The binder covers a patch of helices and neighboring loops, where hydrophobic side chains lie among charged ones, on a ribbon-helix-helix CopG domain-containing protein from Oryzomicrobium. It is a nanobody, with three binding loops (CDR1 to CDR3) on a framework. All structures and outcomes here are computed, and none has been tested experimentally.

Target: MHPKFLTARITEENKNELKKSGLMAKALETYIAEATIETIIDALKARFETGRVVGEDIKQAAFLIDPAVCAKLDEFAARTGLSCDLIVRLIIESHQKED

Starting nanobody: QVQLVESGGGSVQAGGSLRLSCAASGSISRILVEGWYRQAPGKQRELVAAIYIGGFTSYADFVKGRFTISRDNAKNTVYLQMNSLKPEDTAVYYCKALSLDLEYGSDFGGYWGQGTQVTVSS

The predicted pose of the binder on its target:
């Protein structure tokens, strides 16, 4: 079993969300493992409904991730037509909801 | 970089039907979500229906199966089929698109059409 590097463009706010649970790569693995297509669609719905465009301070980050989690991310991309970068941001955003 | 042109509005009697169209042009390959909002006099603009990249859809609760959103990818046009119209549906209907727009240095751009009036008489 070989961990893989996942690179993704994420915001500072995304990074802070991942840091809440300690290790960012483990948090991201957990978020992707728990996610469904509905997770992604709901996050897009939230962006669509607010009317705000989020894209400031996007920076590239790298994570050492279980290959099964990377494969799940690829499946989401295939089903939705979205880039893996955007899917990662949307999944992280789904955990940034109000308290 | 996305232009949206609505059509299909007008006046109908209660119980009638209308089909709204929203034709998109420009950087349309980067559109992630398209949908319809409406605004009645004295009210805030509210989401009616949306269609997402990949073909997923959502509807506001007040739609209750009366409206259907769809997309014709060959024509780059989104439709809102509105059946069983009620006077409460009277509003200006706006098309909106959420697009990945790198030209402004941001990840996403929201674009609005000019609006089309729908009037439902009792």
């Amino acid at each position: 079993m070989h961990p893989k590097f996942l690179t993704a463009r994420i915001t500072e706010e995304n990074k802070n969300e991942l840091k809440k649970s300690g290790l960012m790569a483990k948090a991201l693995e957990t978020y992707i493992a728990e996610a469904t297509i509905e997770t992604i669609i709901d996050a897009l719905k939230a962006r669509f409904e607010t009317g705000r465009v989020v894209g400031e301070d996007i920076k590239q980050a790298a994570f050492l991730i279980d290959p099964a989690v990377c494969a799940k991310l690829d499946e989401f991309a295939a089903r939705t037509g979205l880039s893996c970068d955007l899917i990662v941001r949307l999944i992280i955003e789904s955990h940034q909801k109000e308290d | 970089q996305v232009q949206l042109v609505e059509s299909g509005g007008g006046s109908v009697q209660a119980g009638g039907s209308l089909r709204l169209s929203c034709a998109a042009s420009g950087s349309i390959s980067r559109i992630l979500v398209e949908g319809w909002y409406r605004q009645a006099p004295g009210k805030q603009r509210e989401l009616v229906a949306a269609i997402y990249i990949g073909g997923f859809t959502s509807y506001a609760d007040f739609v209750k199966g009366r409206f259907t959103i769809s997309r014709d990818n060959a024509k780059n046009t989104v439709y809102l089929q509105m059946n069983s119209l009620k006077p409460e549906d009277t509003a200006v209907y706006y098309c909106k698109a959420l697009s990945l727009d790198l030209e402004y240095g941001s990840d996403f751009g929201g674009y609005w059409g000019q609006g089309t009036q729908v009037t439902v008489s009792s």

Numbering is sequential along each chain. Mutations are always in the nanobody, and each mutant is compared with the parent sequence, the best design so far.

Problem: What does Tyr104→Arg + Phe108→Thr do in CDR3?

Solution: The mutant is a better predicted binder and becomes the parent sequence. Phe108 lay against target Arg47, Val53 and Leu86; the smaller, polar Thr hydrogen-bonds to Arg47 instead. Arg104 brushes target Val53 and Val54, whereas Tyr had no steady partner. Either mutation could be responsible.

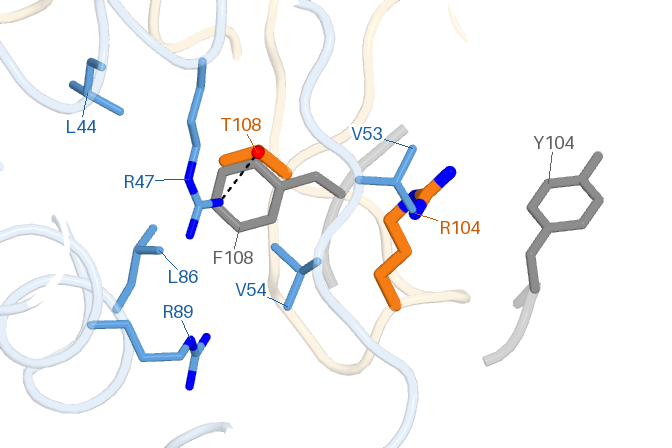
Phe108→Thr and Tyr104→Arg near target Arg47, Val53 and Val54, with old side chains gray, new ones orange and target residues blue. Only one of the repeated predictions is pictured each time, with dashes for its possible hydrogen bonds; the text counts only contacts that most of the models share.

Problem: How does CDR3 take Asp107→Ile + Thr108→Leu?

Solution: The pair is computed to be unfavorable. Ile107 touches target Arg47 but cannot replace Asp's salt bridges to Arg47 and Arg89, and Leu108 gives up the hydrogen bond to Arg47. Hydrophobic side chains probably serve these arginines less well.

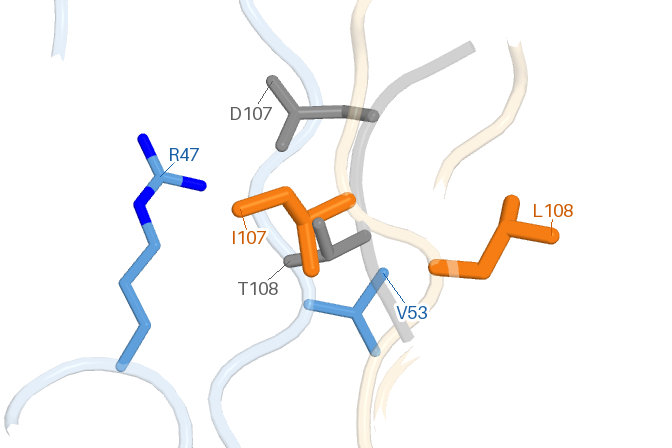
Asp107→Ile and Thr108→Leu near target Arg47 and Val53, with the old binder laid onto the new pose.

Problem: What follows from Ile53→Pro + Gly110→Arg?

Solution: This mutant comes out ahead in the prediction, and both mutations are kept. In CDR2, Pro53's compact ring meets target Leu44 and Thr80 as well as Ile's partner, Leu82. In CDR3, where Gly had no steady contact, Arg110 reaches target Gly51 and hydrogen-bonds to the backbone of Arg47 and Arg52. Both plausibly help.

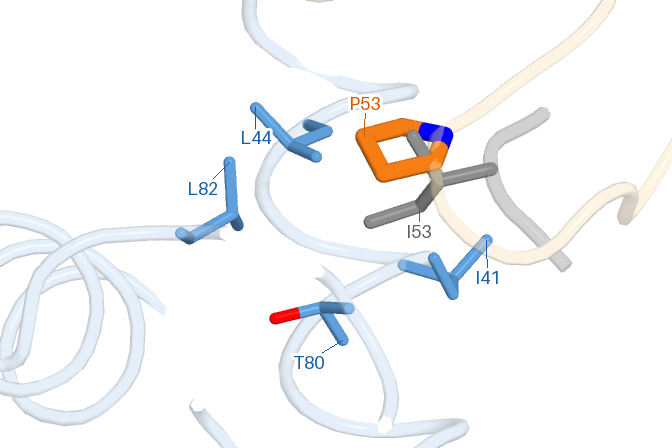
Ile53→Pro beside target Leu44, Thr80 and Leu82.

Problem: How does Leu98→Phe + Gly105→Ser fare in CDR3?

Solution: It gives a poorer predicted binder. Phe98 adds target Gly51 to Leu's partners, Arg47 and Phe48, while Ser105 only grazes Glu56. The nanobody shifts, and its Val33 and Leu47 leave target Leu44 and Phe48, respectively. The larger ring may disturb the fit.

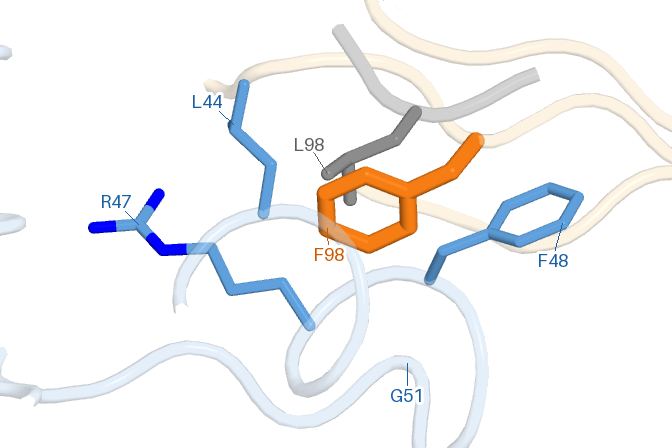
Leu98→Phe beside target Arg47, Phe48 and Gly51.

Problem: What is the effect of Gly35→Arg + Asp107→Tyr?

Solution: The prediction puts it far behind. In CDR1, Arg35 gains packing on target Phe48 and a salt bridge to Glu49, but nanobody Leu47 and Ala50 lose Phe48, suggesting crowding. Tyr107 rests on target Val53, abandoning Asp's salt bridges and its backbone hydrogen bond with Val54.

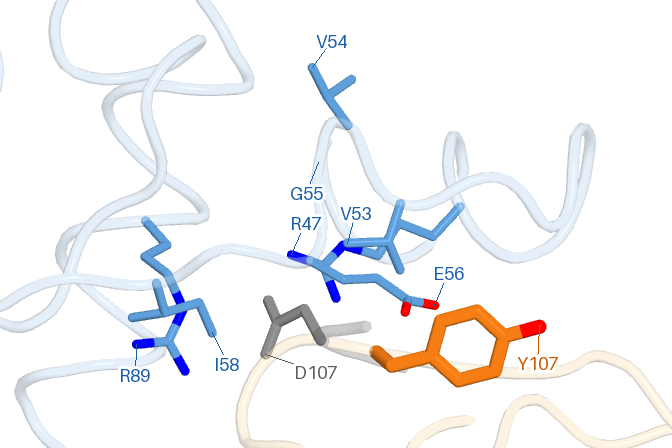
Asp107→Tyr near target Arg47, Val53, Val54 and Arg89.

Problem: What happens with Gly35→Tyr + Leu98→Ile?

Solution: The result is a much poorer predicted binder. Despite its size, Tyr35 only skims target Phe48, as Gly did, and Ile98 keeps Phe48 but loses Arg47. The nanobody moves and its framework Tyr37 leaves Phe48, perhaps because the new ring lacks room.

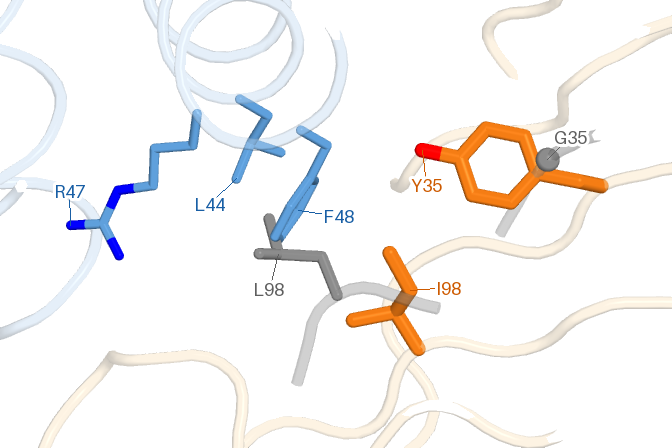
Leu98→Ile and Gly35→Tyr near target Arg47 and Phe48.

Problem: How does Gly35→Trp + Asp107→Leu compare?

Solution: It is computed to be strongly unfavorable. No reliable placement emerges, so contacts cannot explain the result. Trp adds great bulk where Gly bordered target Phe48, and Leu removes the charge that paired with Arg47 and Arg89.

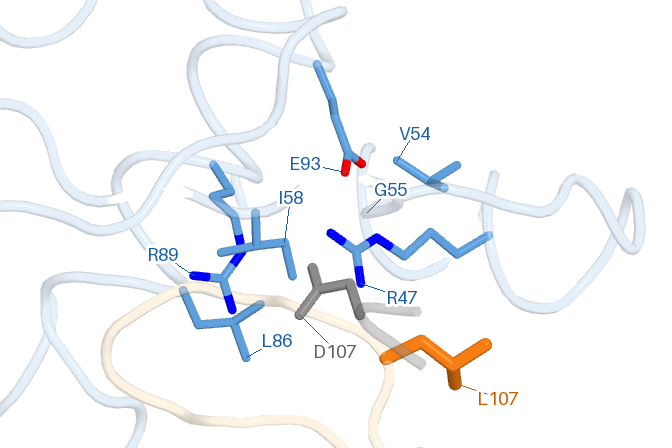
Asp107→Leu near target Arg47 and Arg89, with the mutant laid onto the earlier pose.

Problem: What comes of Glu34→Met + Phe56→Tyr + Asp107→Thr?

Solution: The combination is computed to be favorable and becomes the parent sequence. Met34 in CDR1 remains marginal to target Phe48, and Tyr56 in CDR2 keeps Phe's contacts with Ile37 and Ile41. Thr107 rests on target Glu56, surrendering Asp's salt bridges but also ending its closeness to the like-charged Glu93. Those bridges are evidently dispensable here, though no single mutation can be credited.

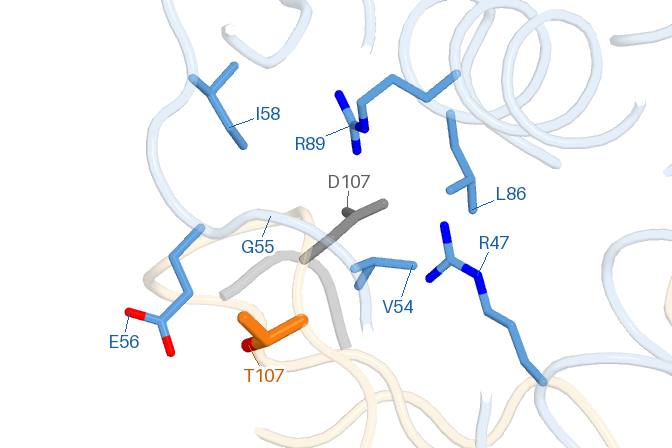
Asp107→Thr near target Arg47, Glu56 and Arg89.

Problem: What does Ala97→Arg + Gly105→Val do in CDR3?

Solution: The mutant comes out behind in the prediction. Position 97 still hardly meets target Phe48, while Val105 settles against Val54, where Gly had skimmed Ile58 and Arg89. These contacts do not explain the decline; the loop may need glycine's flexibility.

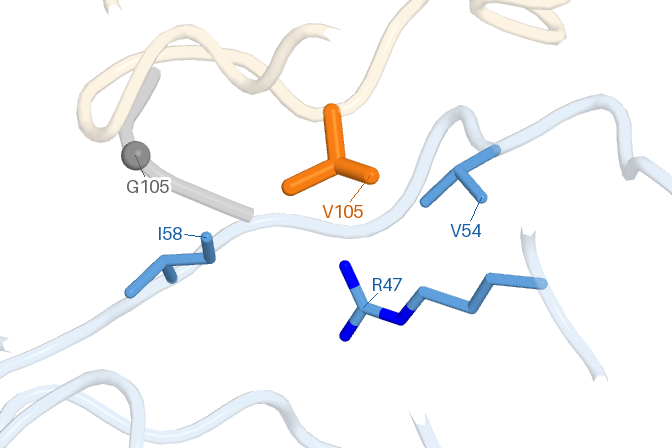
Gly105→Val near target Val54 and Ile58, with the old binder laid onto the new pose.

Problem: How does Arg30→Lys + Tyr52→Leu + Gly105→Pro fare?

Solution: Predicted binding is far poorer. In CDR1, Lys30 loses Arg's hydrogen bond to the backbone of target Gly81. In CDR2, Leu52 retains Tyr's partners, target Ile41, Leu44 and Lys45, but offers less surface. Pro105 meets target Glu56 and probably stiffens CDR3. Any of these could contribute.

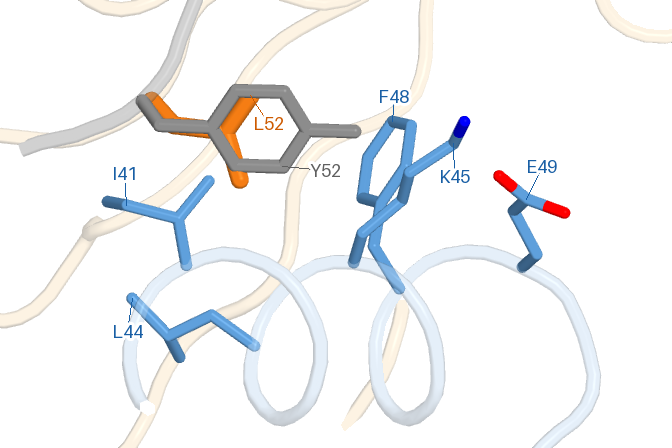
Tyr52→Leu against target Ile41, Leu44 and Lys45.

Problem: What follows from Tyr52→Phe + Arg104→Ser + Gly105→Phe?

Solution: This is a poorer predicted binder. Phe52 preserves Tyr's packing, and Phe105 reaches target Arg9. Ser104, short and uncharged, loses the salt bridge that Arg makes to target Glu56 in the parent sequence, a plausible cost.

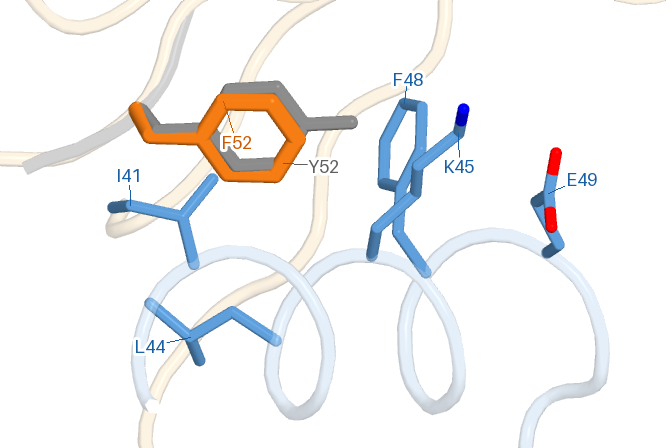
Tyr52→Phe against target Ile41, Leu44 and Lys45.

Problem: What is the effect of Tyr52→His + Leu98→Tyr?

Solution: The mutant falls far behind in the prediction, with no dependable pose from which to read contacts. His may be too small and polar for target Ile41 and Leu44, or Tyr too bulky beside Arg47 and Phe48.

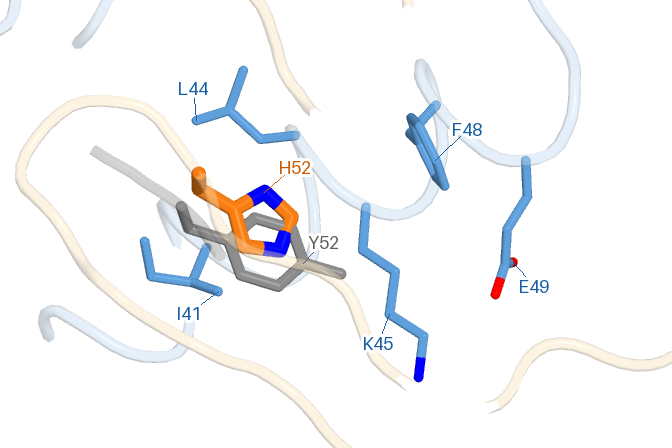
Tyr52→His near target Ile41, Leu44 and Lys45.

Problem: What happens with Gly35→Lys + Ala97→Phe + Arg110→Asp?

Solution: The set is computed to be highly unfavorable. Its placement is too uncertain to show why. Two small residues bordering target Phe48 grow large, and the long Arg that lay on Phe48 and Gly51 becomes short and acidic.

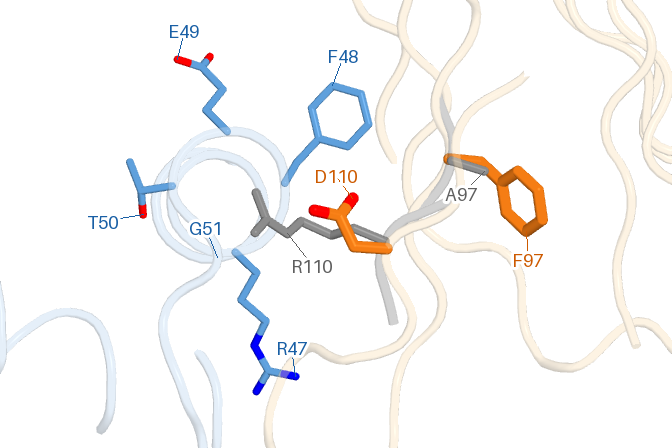
Arg110→Asp and Ala97→Phe near target Phe48 and Gly51, with the mutant laid onto the earlier pose.

Problem: How does Gly35→Arg + Thr107→Arg compare?

Solution: It comes out behind in the prediction. Arg35 packs on target Phe48 and pairs with Glu49, and Arg107 turns Thr's contact with Glu56 into a salt bridge. However, nanobody Tyr37 leaves Phe48, Tyr52 leaves target Leu44, and Gly54 loses its backbone hydrogen bond with target Thr80. The new charge pairs apparently cannot repay those losses.

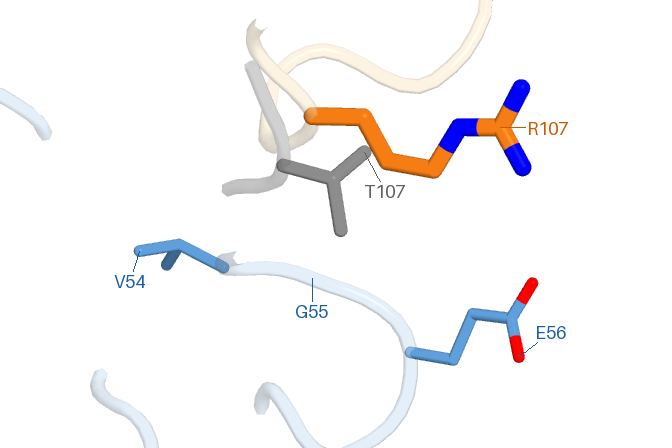
Thr107→Arg beside target Glu56.

Problem: What does Leu32→Ile + Gly35→Asn do in CDR1?

Solution: It makes a much poorer predicted binder. Residue 32 switches from target Leu86 to Leu44 and Leu82. Asn35 presses on target Phe48 while nanobody Tyr37 loses it, suggesting that even a modest side chain competes for this space.

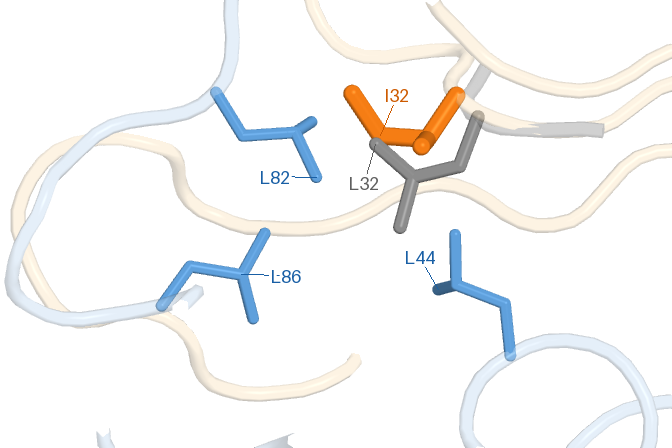
Leu32→Ile among target Leu44, Leu82 and Leu86.

Problem: What comes of Met34→Val + Leu100→Phe?

Solution: The pair is computed to be unfavorable. Val34, like Met, scarcely reaches target Phe48, and Phe100 in CDR3 makes fuller contact with Leu86 than Leu did. The contacts leave this outcome unexplained.

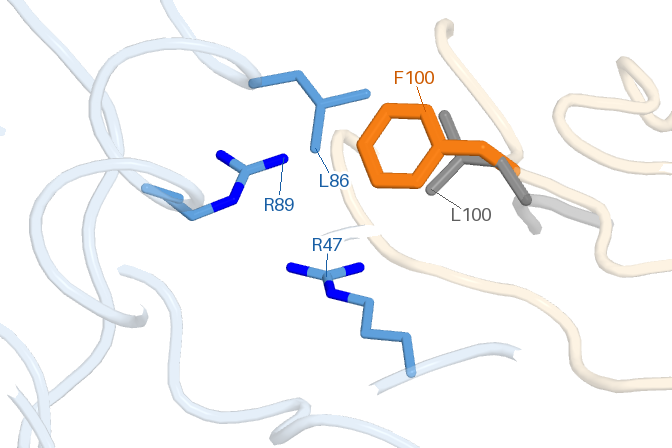
Leu100→Phe beside target Leu86.

Problem: How does Pro53→Tyr + Arg104→Phe fare?

Solution: The prediction places it far behind. Tyr53 keeps target Thr80 and Leu82 but trades Leu44 for Gly81, and neighboring nanobody Gly54 loses its backbone bond with Thr80. Phe104 forfeits the salt bridge to target Glu56. Both losses probably matter.

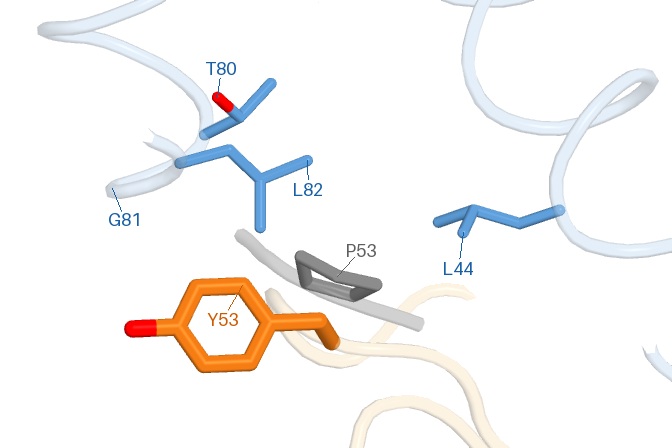
Pro53→Tyr near target Leu44, Thr80, Gly81 and Leu82.

Problem: What is the effect of Pro53→Leu + Tyr56→Leu in CDR2?

Solution: The mutant is a far poorer predicted binder. With no trustworthy pose, the cause is uncertain. It removes both the rigid Pro beside target Leu44, Thr80 and Leu82 and the aromatic ring covering Ile37 and Ile41.

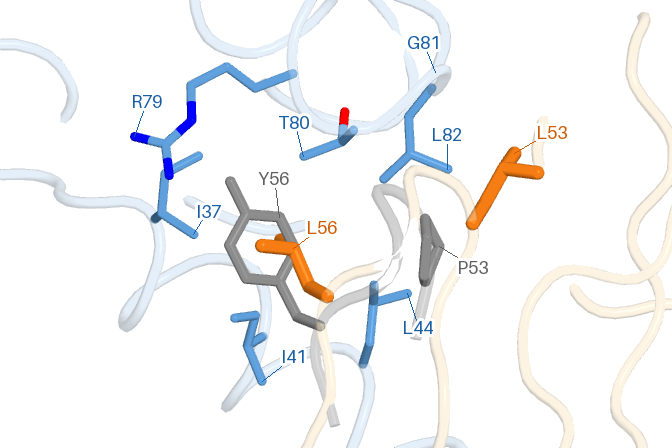
Pro53→Leu and Tyr56→Leu near target Ile37, Ile41, Thr80 and Leu82.

The best design overall carries Glu34→Met + Ile53→Pro + Phe56→Tyr + Tyr104→Arg + Asp107→Thr + Phe108→Thr + Gly110→Arg. It comes out far ahead of the starting nanobody in the prediction, although its interface is modelled with only moderate confidence.

Final nanobody: QVQLVESGGGSVQAGGSLRLSCAASGSISRILVMGWYRQAPGKQRELVAAIYPGGYTSYADFVKGRFTISRDNAKNTVYLQMNSLKPEDTAVYYCKALSLDLERGSTTGRYWGQGTQVTVSS

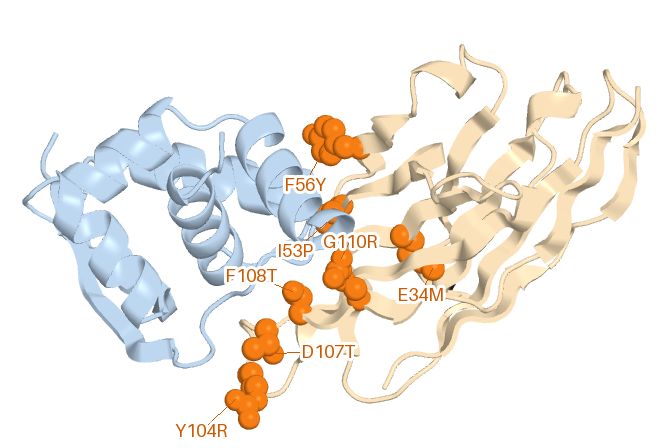
The final complex, with the target pale blue, the nanobody pale orange and side chains that differ from the start as orange spheres.

The predictions favor close packing around target Phe48, supplied by nanobody Val33, Tyr37, Ala50, Lys96, Leu98 and Arg110, with Lys96 also hydrogen-bonding to its backbone. In CDR2 they favor aromatic rings at 52 and 56 over target Ile37, Ile41 and Leu44, and a compact Pro53 beside the backbone bond from Gly54 to target Thr80. In CDR1, Arg30 binds the backbone of target Gly81 and Leu32 covers Leu86. In CDR3 they favor Arg104 opposite target Glu56, with small polar residues at 107 and 108 against Glu56 and Arg47.

Because mutations always came in groups, these preferences are inferences. Every mutant replacing nanobody Gly35, Tyr52, Leu98 or Gly105 comes out behind in the prediction. Avoid crowding target Phe48, and avoid adding bulk or salt bridges at the expense of the packing around it.